User: The target is a putative MarR family transcriptional regulator from Gordonia: MAITLATTIVAVSVSGEVMSTVHEDSGRTLSDSEREVWRSFVNGGWALLAAVNAQLSTRGVTQADFRVLEVLADSRERSISELSDTVHIRVSTMSRQVGRLVDDGSLERVENHADGRQRFVRITDHGLEVFAGYARIRDDLICRLVIDPLTPEEFRTLGEAFRKISDRIADSAIESAD

The starting design is a 71-residue minibinder: SELEQRMGVYNEVLREAIRENPDLTPKQRLAVVFQMQDRMLQLMDNGKSPEEARKDLQKFAKELIEEIRSE

Modelled complex:
């Protein structure tokens, strides 16, 4: 949750102009106070992502690798195309990344799948152990860096705020697709 | 601050890359945003100076967009 939130904050902070399908230009600009709060969101998001990435990198795992393992730890099996869409990485990049994770034993290819036109992968027991170890590190950092400095009310409000933002973005995408 | 400098580098390189490639689809632009984010995190972890990071990100963005266009 918190890492996905930090990733979203950073992505939104610089992609508002590049995500033109989300909304039309209203001509509005941020007030000075709104800009200050937004800068705090952006700085906090980058700081959190950097802290988690530094800890994961000491163990030879990138943030990108962790996102793939996380998805497959939840669902056990996905096509490379589904993974690409879920984590917003090009199919060709995902295929190479999956190949590395298969080579180190964290993932395996699913042979003789009923849908032979798509390539499926699943997480191995070794991959689940790798994921669990890194998830403990991430959760410890989230507790120390996000949970502890906030009141329970602040944390709930933050979660609700991002749910509202996520819903608004999803609604805009549906309207644009029509 | 040092974090703000690196955020500035990321923002400047990303904006220029998107401006120079206005024909990217929204999905392609999002992929550029996320993959550049991952690259910037690696550069910060490796202790690259802002100038080194800028050059690396510029090259990375160009190569990434060329790969996207070849798909």

How does it sit on the target?

Model: All structures and outcomes here are computed; none of these binders has been made or measured. Binder helix 1 lies against target Val14, Val18 and Trp46. Helix 2 also covers Trp46 and forms salt bridges to target Arg67 and Asp85, while helix 3 meets the target's Arg90 loop.

User: What happens in the first trial, Q37M+D38N?

Model: Binder Gln37 touches target Val10 and Leu49, and Asp38 pairs with target Arg67. Predicted affinity is about unchanged, so the start remains the working design. Met37 reaches target Thr7, Val10 and Trp46, but neutral Asn38 loses the salt bridge. A gain and a loss may cancel.

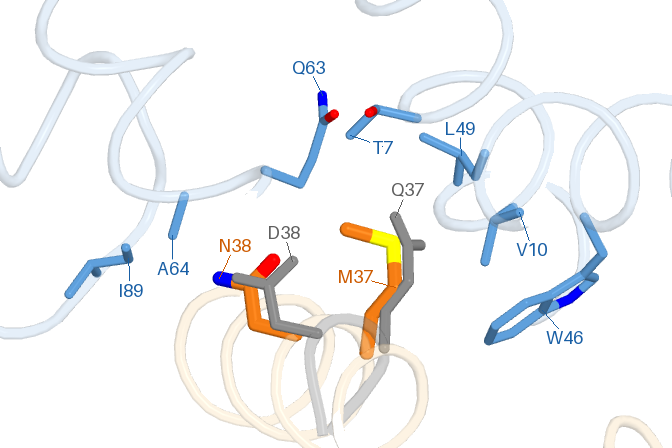
Q37M+D38N near target Trp46 and Ala64, with old side chains gray, new ones orange and target residues blue. In every panel, a dashed line is a polar contact in that particular model; the text follows the consensus of the predictions, so the two can differ.

User: What about M7L+F34N+Q35E?

Model: Binder Met7 contacts target Val42, Asn43 and Trp46; Phe34 contacts target Thr7, Ala11 and His88; Gln35 only grazes target Ile89, Arg90 and Thr93. Predicted affinity increases greatly, making this the working design.

Leu7 keeps the Trp46 contact, and Asn34 hydrogen-bonds to the target backbone at Val87 and His88. Glu35 forms a salt bridge with Arg90 and hydrogen-bonds to its backbone and to Thr93. Polar partners probably suit this loop's available backbone groups and positive charge, though no substitution is isolated.

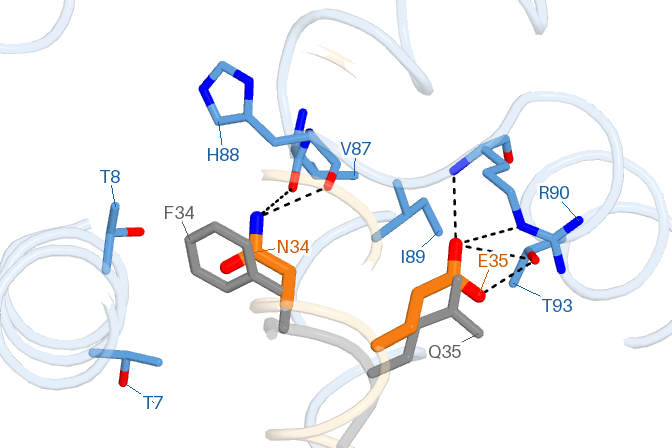
Q35E and F34N beside target Val87, His88, Arg90 and Thr93.

User: And R15G+Q37M?

Model: Binder Arg15 pairs with target Glu17, while Gln37 now hydrogen-bonds to target Thr7 and touches Trp46 and Leu49. Predicted affinity increases, and both substitutions carry forward. Gly15 gives up the salt bridge, and Met37 nestles among target Val10, Trp46 and Leu49. Methionine plausibly suits that hydrophobic patch better than an amide, though Gly15 may contribute.

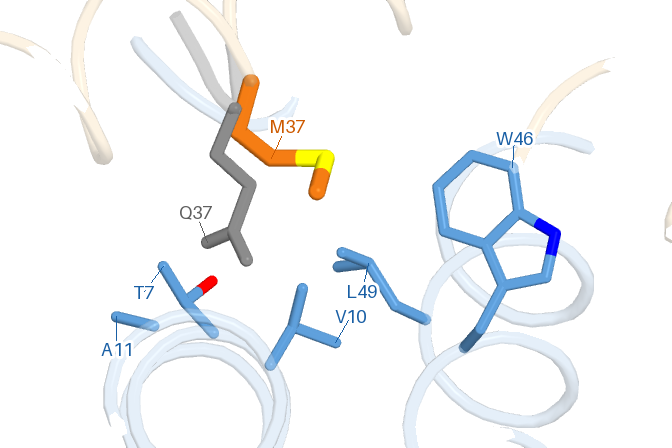
Q37M among target Val10, Trp46 and Leu49.

User: How does L14A+E35R+L41A fare?

Model: Binder Leu14 touches target Val14, Glu35 holds target Arg90, and Leu41 meets target Trp46, Leu49 and Asn53. Predicted affinity decreases sharply. The variant cannot be placed reliably, so its contacts are unknown. Repulsion from Arg90 and lost hydrophobic bulk are both plausible causes.

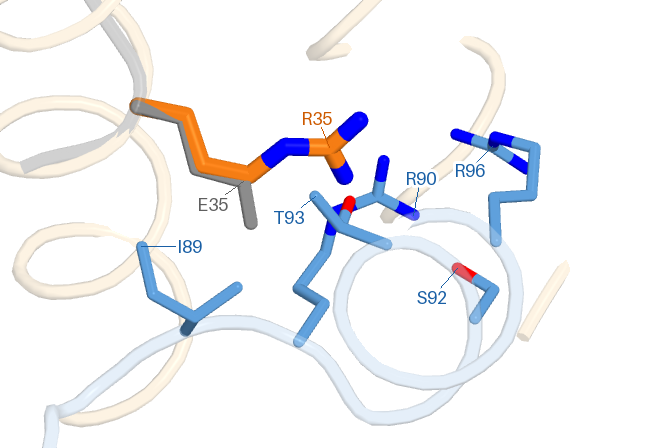
E35R, overlaid on the working design's pose, near target Arg90 and Arg96.

User: What does E35S+D45S do?

Model: Binder Glu35 engages target Ile89, Arg90 and Thr93, and Asp45 hydrogen-bonds to target Asn53 and Ser57. There is a large decrease in predicted affinity. Ser35 merely brushes Ile89, and Ser45 keeps only the bond to Asn53. Serine, short and uncharged, probably cannot sustain these networks.

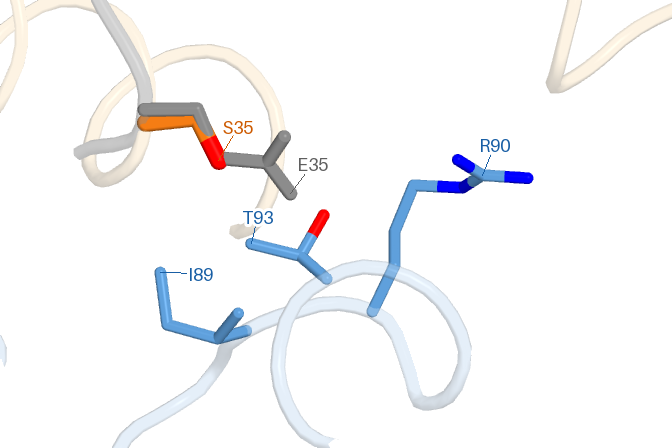
E35S beside target Ile89, Arg90 and Thr93.

User: And L3Q+E71I?

Model: Binder Leu3 rests against target Trp46 and Ala47, while Glu71 pairs with target Arg90 and hydrogen-bonds to Ser92. Predicted affinity decreases greatly. The binder shifts, Gln3 hydrogen-bonds to Trp46 without the leucine's packing, and Ile71 finds no lasting partner. Either loss could be responsible.

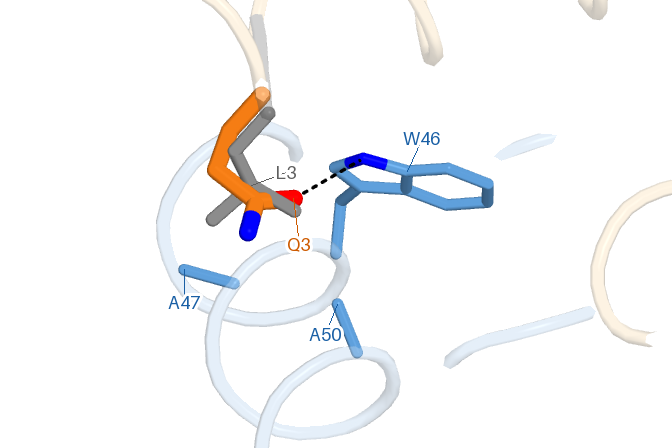
L3Q near target Trp46, Ala47 and Ala50.

User: What about L7R+N11Q?

Model: Binder Leu7 touches target Trp46, and Asn11 hardly reaches target Val14. Predicted affinity increases, so the working design takes both. Arg7 lies along Val14 and Trp46 and hydrogen-bonds to target Asn43. Gln11 contacts Val14 and bonds to its backbone. The longer side chains seem to offer packing along their stems and hydrogen bonds at their tips.

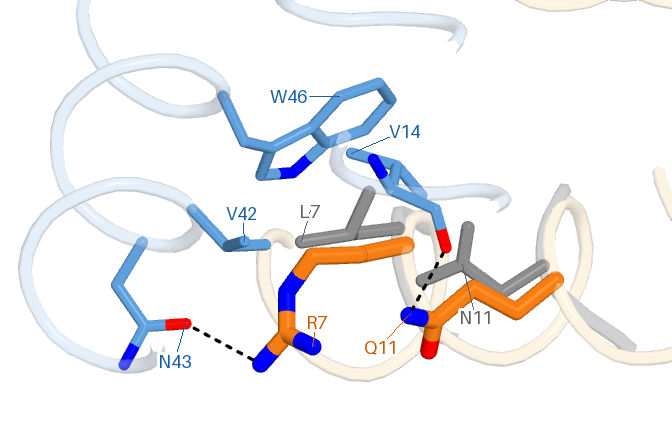
L7R+N11Q with target Val14, Asn43 and Trp46.

User: What comes of I18L+E71K?

Model: Binder Ile18 touches target Val18, and Glu71 engages target Arg90 and Ser92. Predicted affinity decreases steeply. Leu18 still meets Val18, but Lys71 has no stable contact, and binder Arg7 and Tyr10 leave target Val14. Reversing the charge beside Arg90 is the likelier cause, as this salt bridge also disappears with E71I.

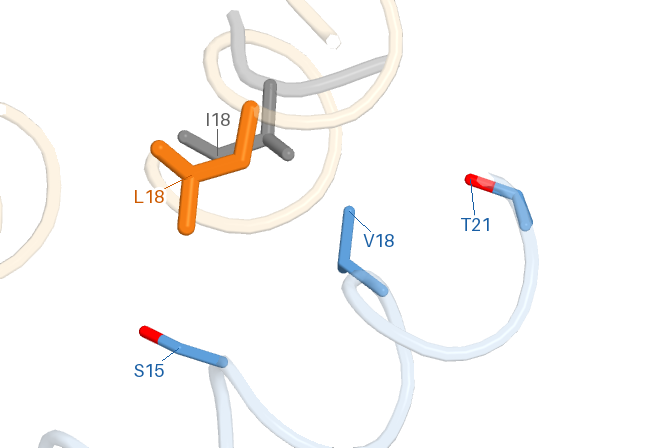
I18L near target Ser15, Val18 and Thr21.

User: And A31E+E35M+D38E?

Model: Binder Ala31 touches target Ile89, while Glu35 and Asp38 pair with target Arg90 and Arg67, respectively. This trial brings a large decrease in predicted affinity. Glu38 keeps its salt bridge, and Glu31 picks up Arg90's side chain and backbone, but Met35 disengages. An acid at 31 apparently cannot replace Glu35, perhaps because it misses target Thr93.

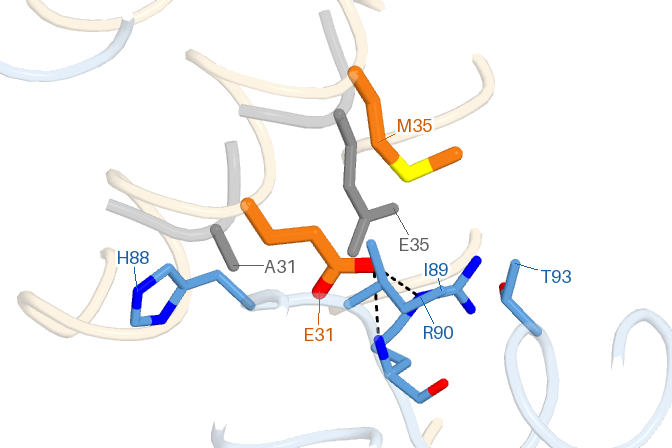
A31E and E35M beside target Ile89, Arg90 and Thr93.

User: How about L14F+E35F+M37I?

Model: Binder Leu14 now meets target Ser15, Glu35 holds the target loop, and Met37 contacts target Ala11, Trp46 and Leu49. Predicted affinity decreases greatly. No dependable binding arrangement emerges. Losing Glu35 fits the earlier pattern, though the new ring at 14 or branching at 37 could also interfere.

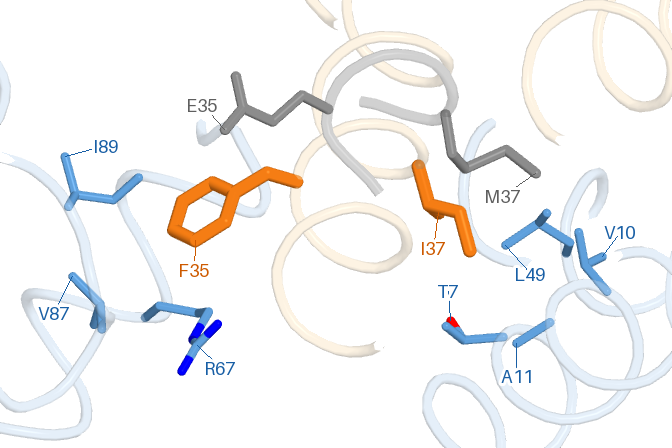
E35F and M37I with target Ala11, Leu49 and Ile89.

User: What happens with V33K+M44Q?

Model: Binder Val33 sits among target Ala11, Val12 and Ser15, and Met44 touches target Trp46. Predicted affinity decreases sharply. Lys33 makes no persistent contact, and Gln44 leaves Trp46, only skimming target Ala50. Both sites probably prefer nonpolar side chains.

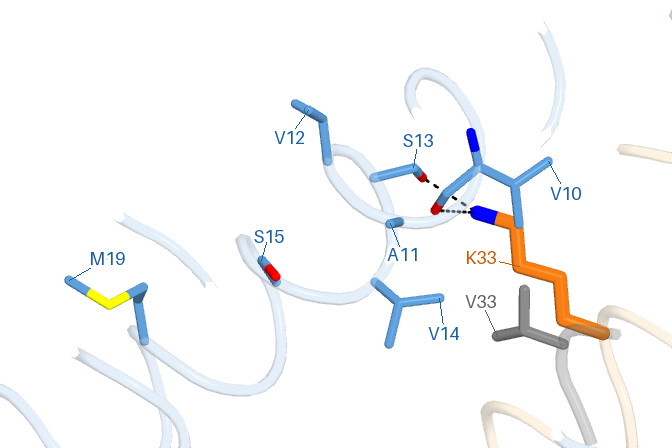
V33K near target Ala11, Val12 and Ser15.

User: And R7L+M44Q?

Model: Binder Arg7 contacts target Val14, Asn43 and Trp46, and Met44 shares that tryptophan. Here predicted affinity decreases. Leu7 lies against target Val42, Asn43 and Trp46 without the hydrogen bond, Gln44 again leaves Trp46, and binder Gln11 loses its bond to Val14. Both substitutions may cost something.

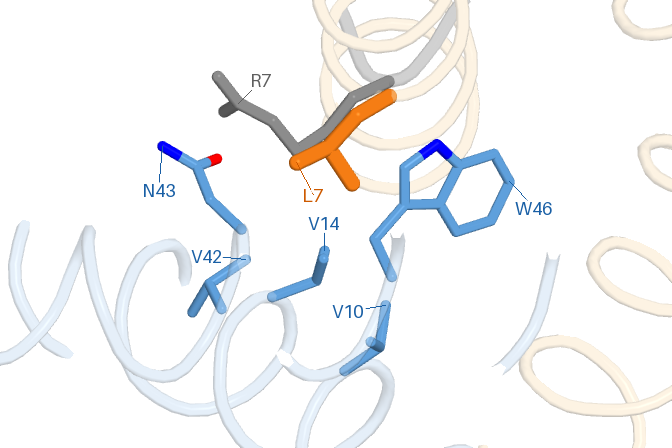
R7L beside target Val14, Val42, Asn43 and Trp46.

User: What does L30I+V33I+M44Q do?

Model: Binder Leu30 touches target His88, Val33 meets target Ala11, Val12 and Ser15, and Met44 meets target Trp46. The result is a decrease in predicted affinity. Ile30 retains His88, Ile33 retains only Ala11, and Gln44 loses Trp46. M44Q is a recurring suspect, but is not isolated.

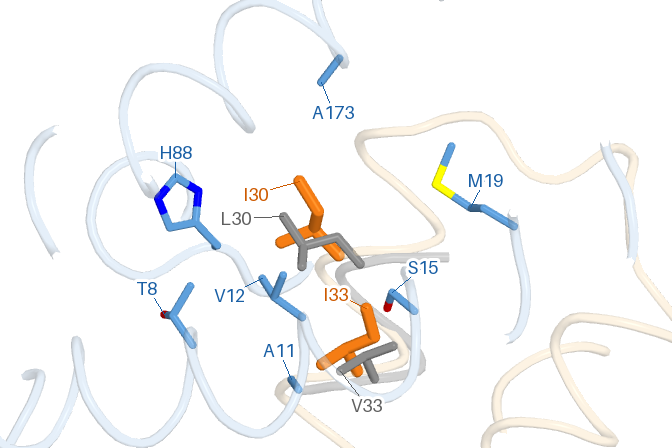
V33I and L30I with target Ala11, Val12, Ser15 and His88.

User: And V33I+L64M?

Model: Binder Val33 occupies that same patch, and Leu64 leans on target Arg90. Predicted affinity holds roughly steady, and the working design stays. Ile33 again contacts only target Ala11, while Met64 keeps Arg90. Isoleucine seems tolerated, which points to M44Q or L30I in the previous trial.

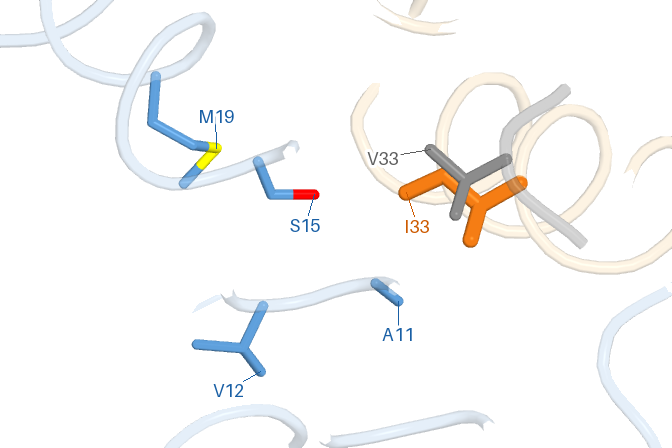
V33I near target Ala11, Val12, Ser15 and Met19.

User: What about V33A+E35D+M40E?

Model: Binder Val33 contacts target Ala11, Val12 and Ser15, Glu35 engages target Ile89, Arg90 and Thr93, and Met40 grazes target Trp46. Predicted affinity decreases greatly. Ala33 keeps only Ala11, Asp35 keeps only Thr93, and Glu40 lies against Trp46. Aspartate appears too short to reach Arg90, though lost packing and a charge beside the tryptophan may also matter.

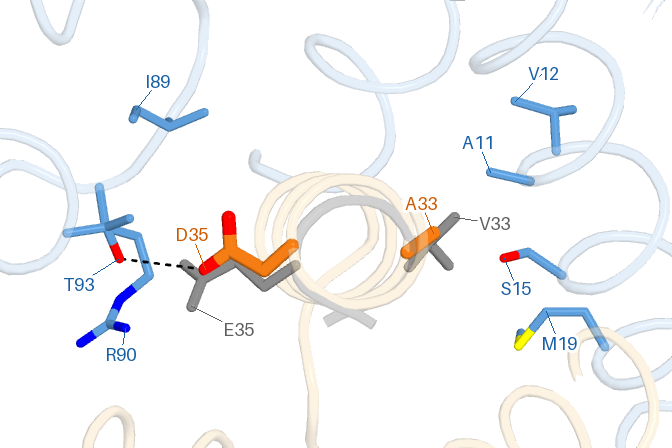
E35D and V33A with target Ala11, Arg90 and Thr93.

User: How does Q11W+A31T+D38Y fare?

Model: Binder Gln11 bonds to the backbone of target Val14, Ala31 touches target Ile89, and Asp38 pairs with target Arg67. A large decrease in predicted affinity follows. The binder shifts, with Trp11 against target Val10, Ser13, Val14 and Val42, Thr31 still on Ile89, and Tyr38 against target Gln63, Ala64 and Ile89. The added bulk apparently does not repay the lost hydrogen bond and salt bridge.

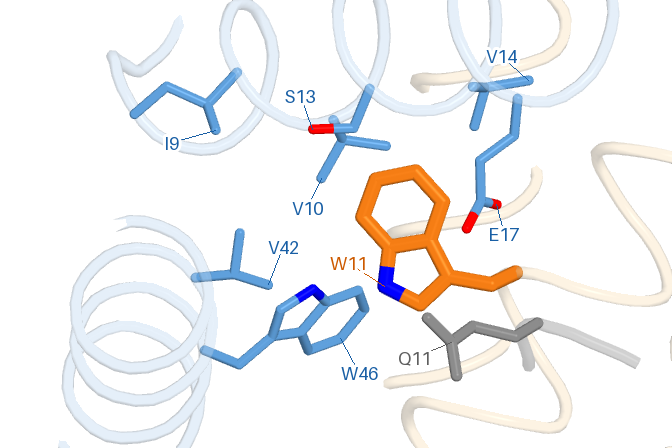
Q11W among target Val10, Ser13, Val14 and Val42.

User: Where does that leave the design?

Model: The best overall carries M7R+N11Q+R15G+F34N+Q35E+Q37M, with predicted affinity far above the start and a confidently modelled interface. Its sequence is: SELEQRRGVYQEVLGEAIRENPDLTPKQRLAVVNEMMDRMLQLMDNGKSPEEARKDLQKFAKELIEEIRSE

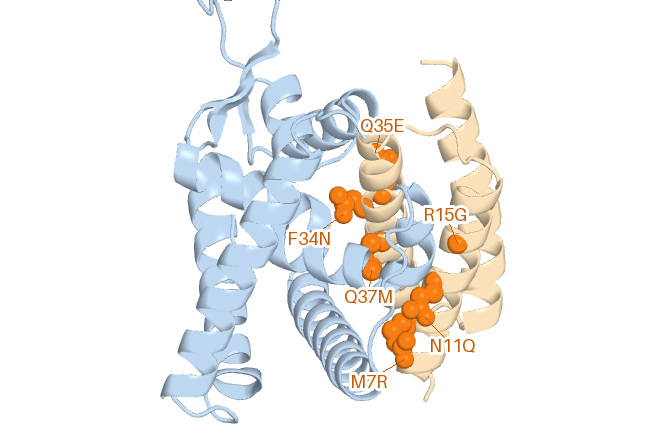
The whole final complex, with the target pale blue, the binder pale orange and side chains that differ from the start as orange spheres.

User: What does this target want from a binder?

Model: The predictions favor acids around target Arg90, at binder positions 35, 67 and 71. Every trial replacing Glu35 or Glu71 greatly decreases predicted affinity, although other substitutions always accompany them. Binder Asn34 adds a hydrogen bond to the loop's backbone, Asp38 pairs with target Arg67, and Asp45 bonds to target Asn53 and Ser57.

Around target Trp46 and Leu49, they favor hydrophobic side chains: binder Leu3, Met37, Leu41 and Met44. Position 33 suits valine or isoleucine against target Ala11, while binder Arg7 and Gln11 supply long polar side chains that reach target Asn43 and Val14.

They argue against shortening, neutralizing or reversing the acid at 35, removing the one at 71, putting polar residues at 3, 33 or 44, and trading the polar contacts at 11 and 38 for aromatic bulk.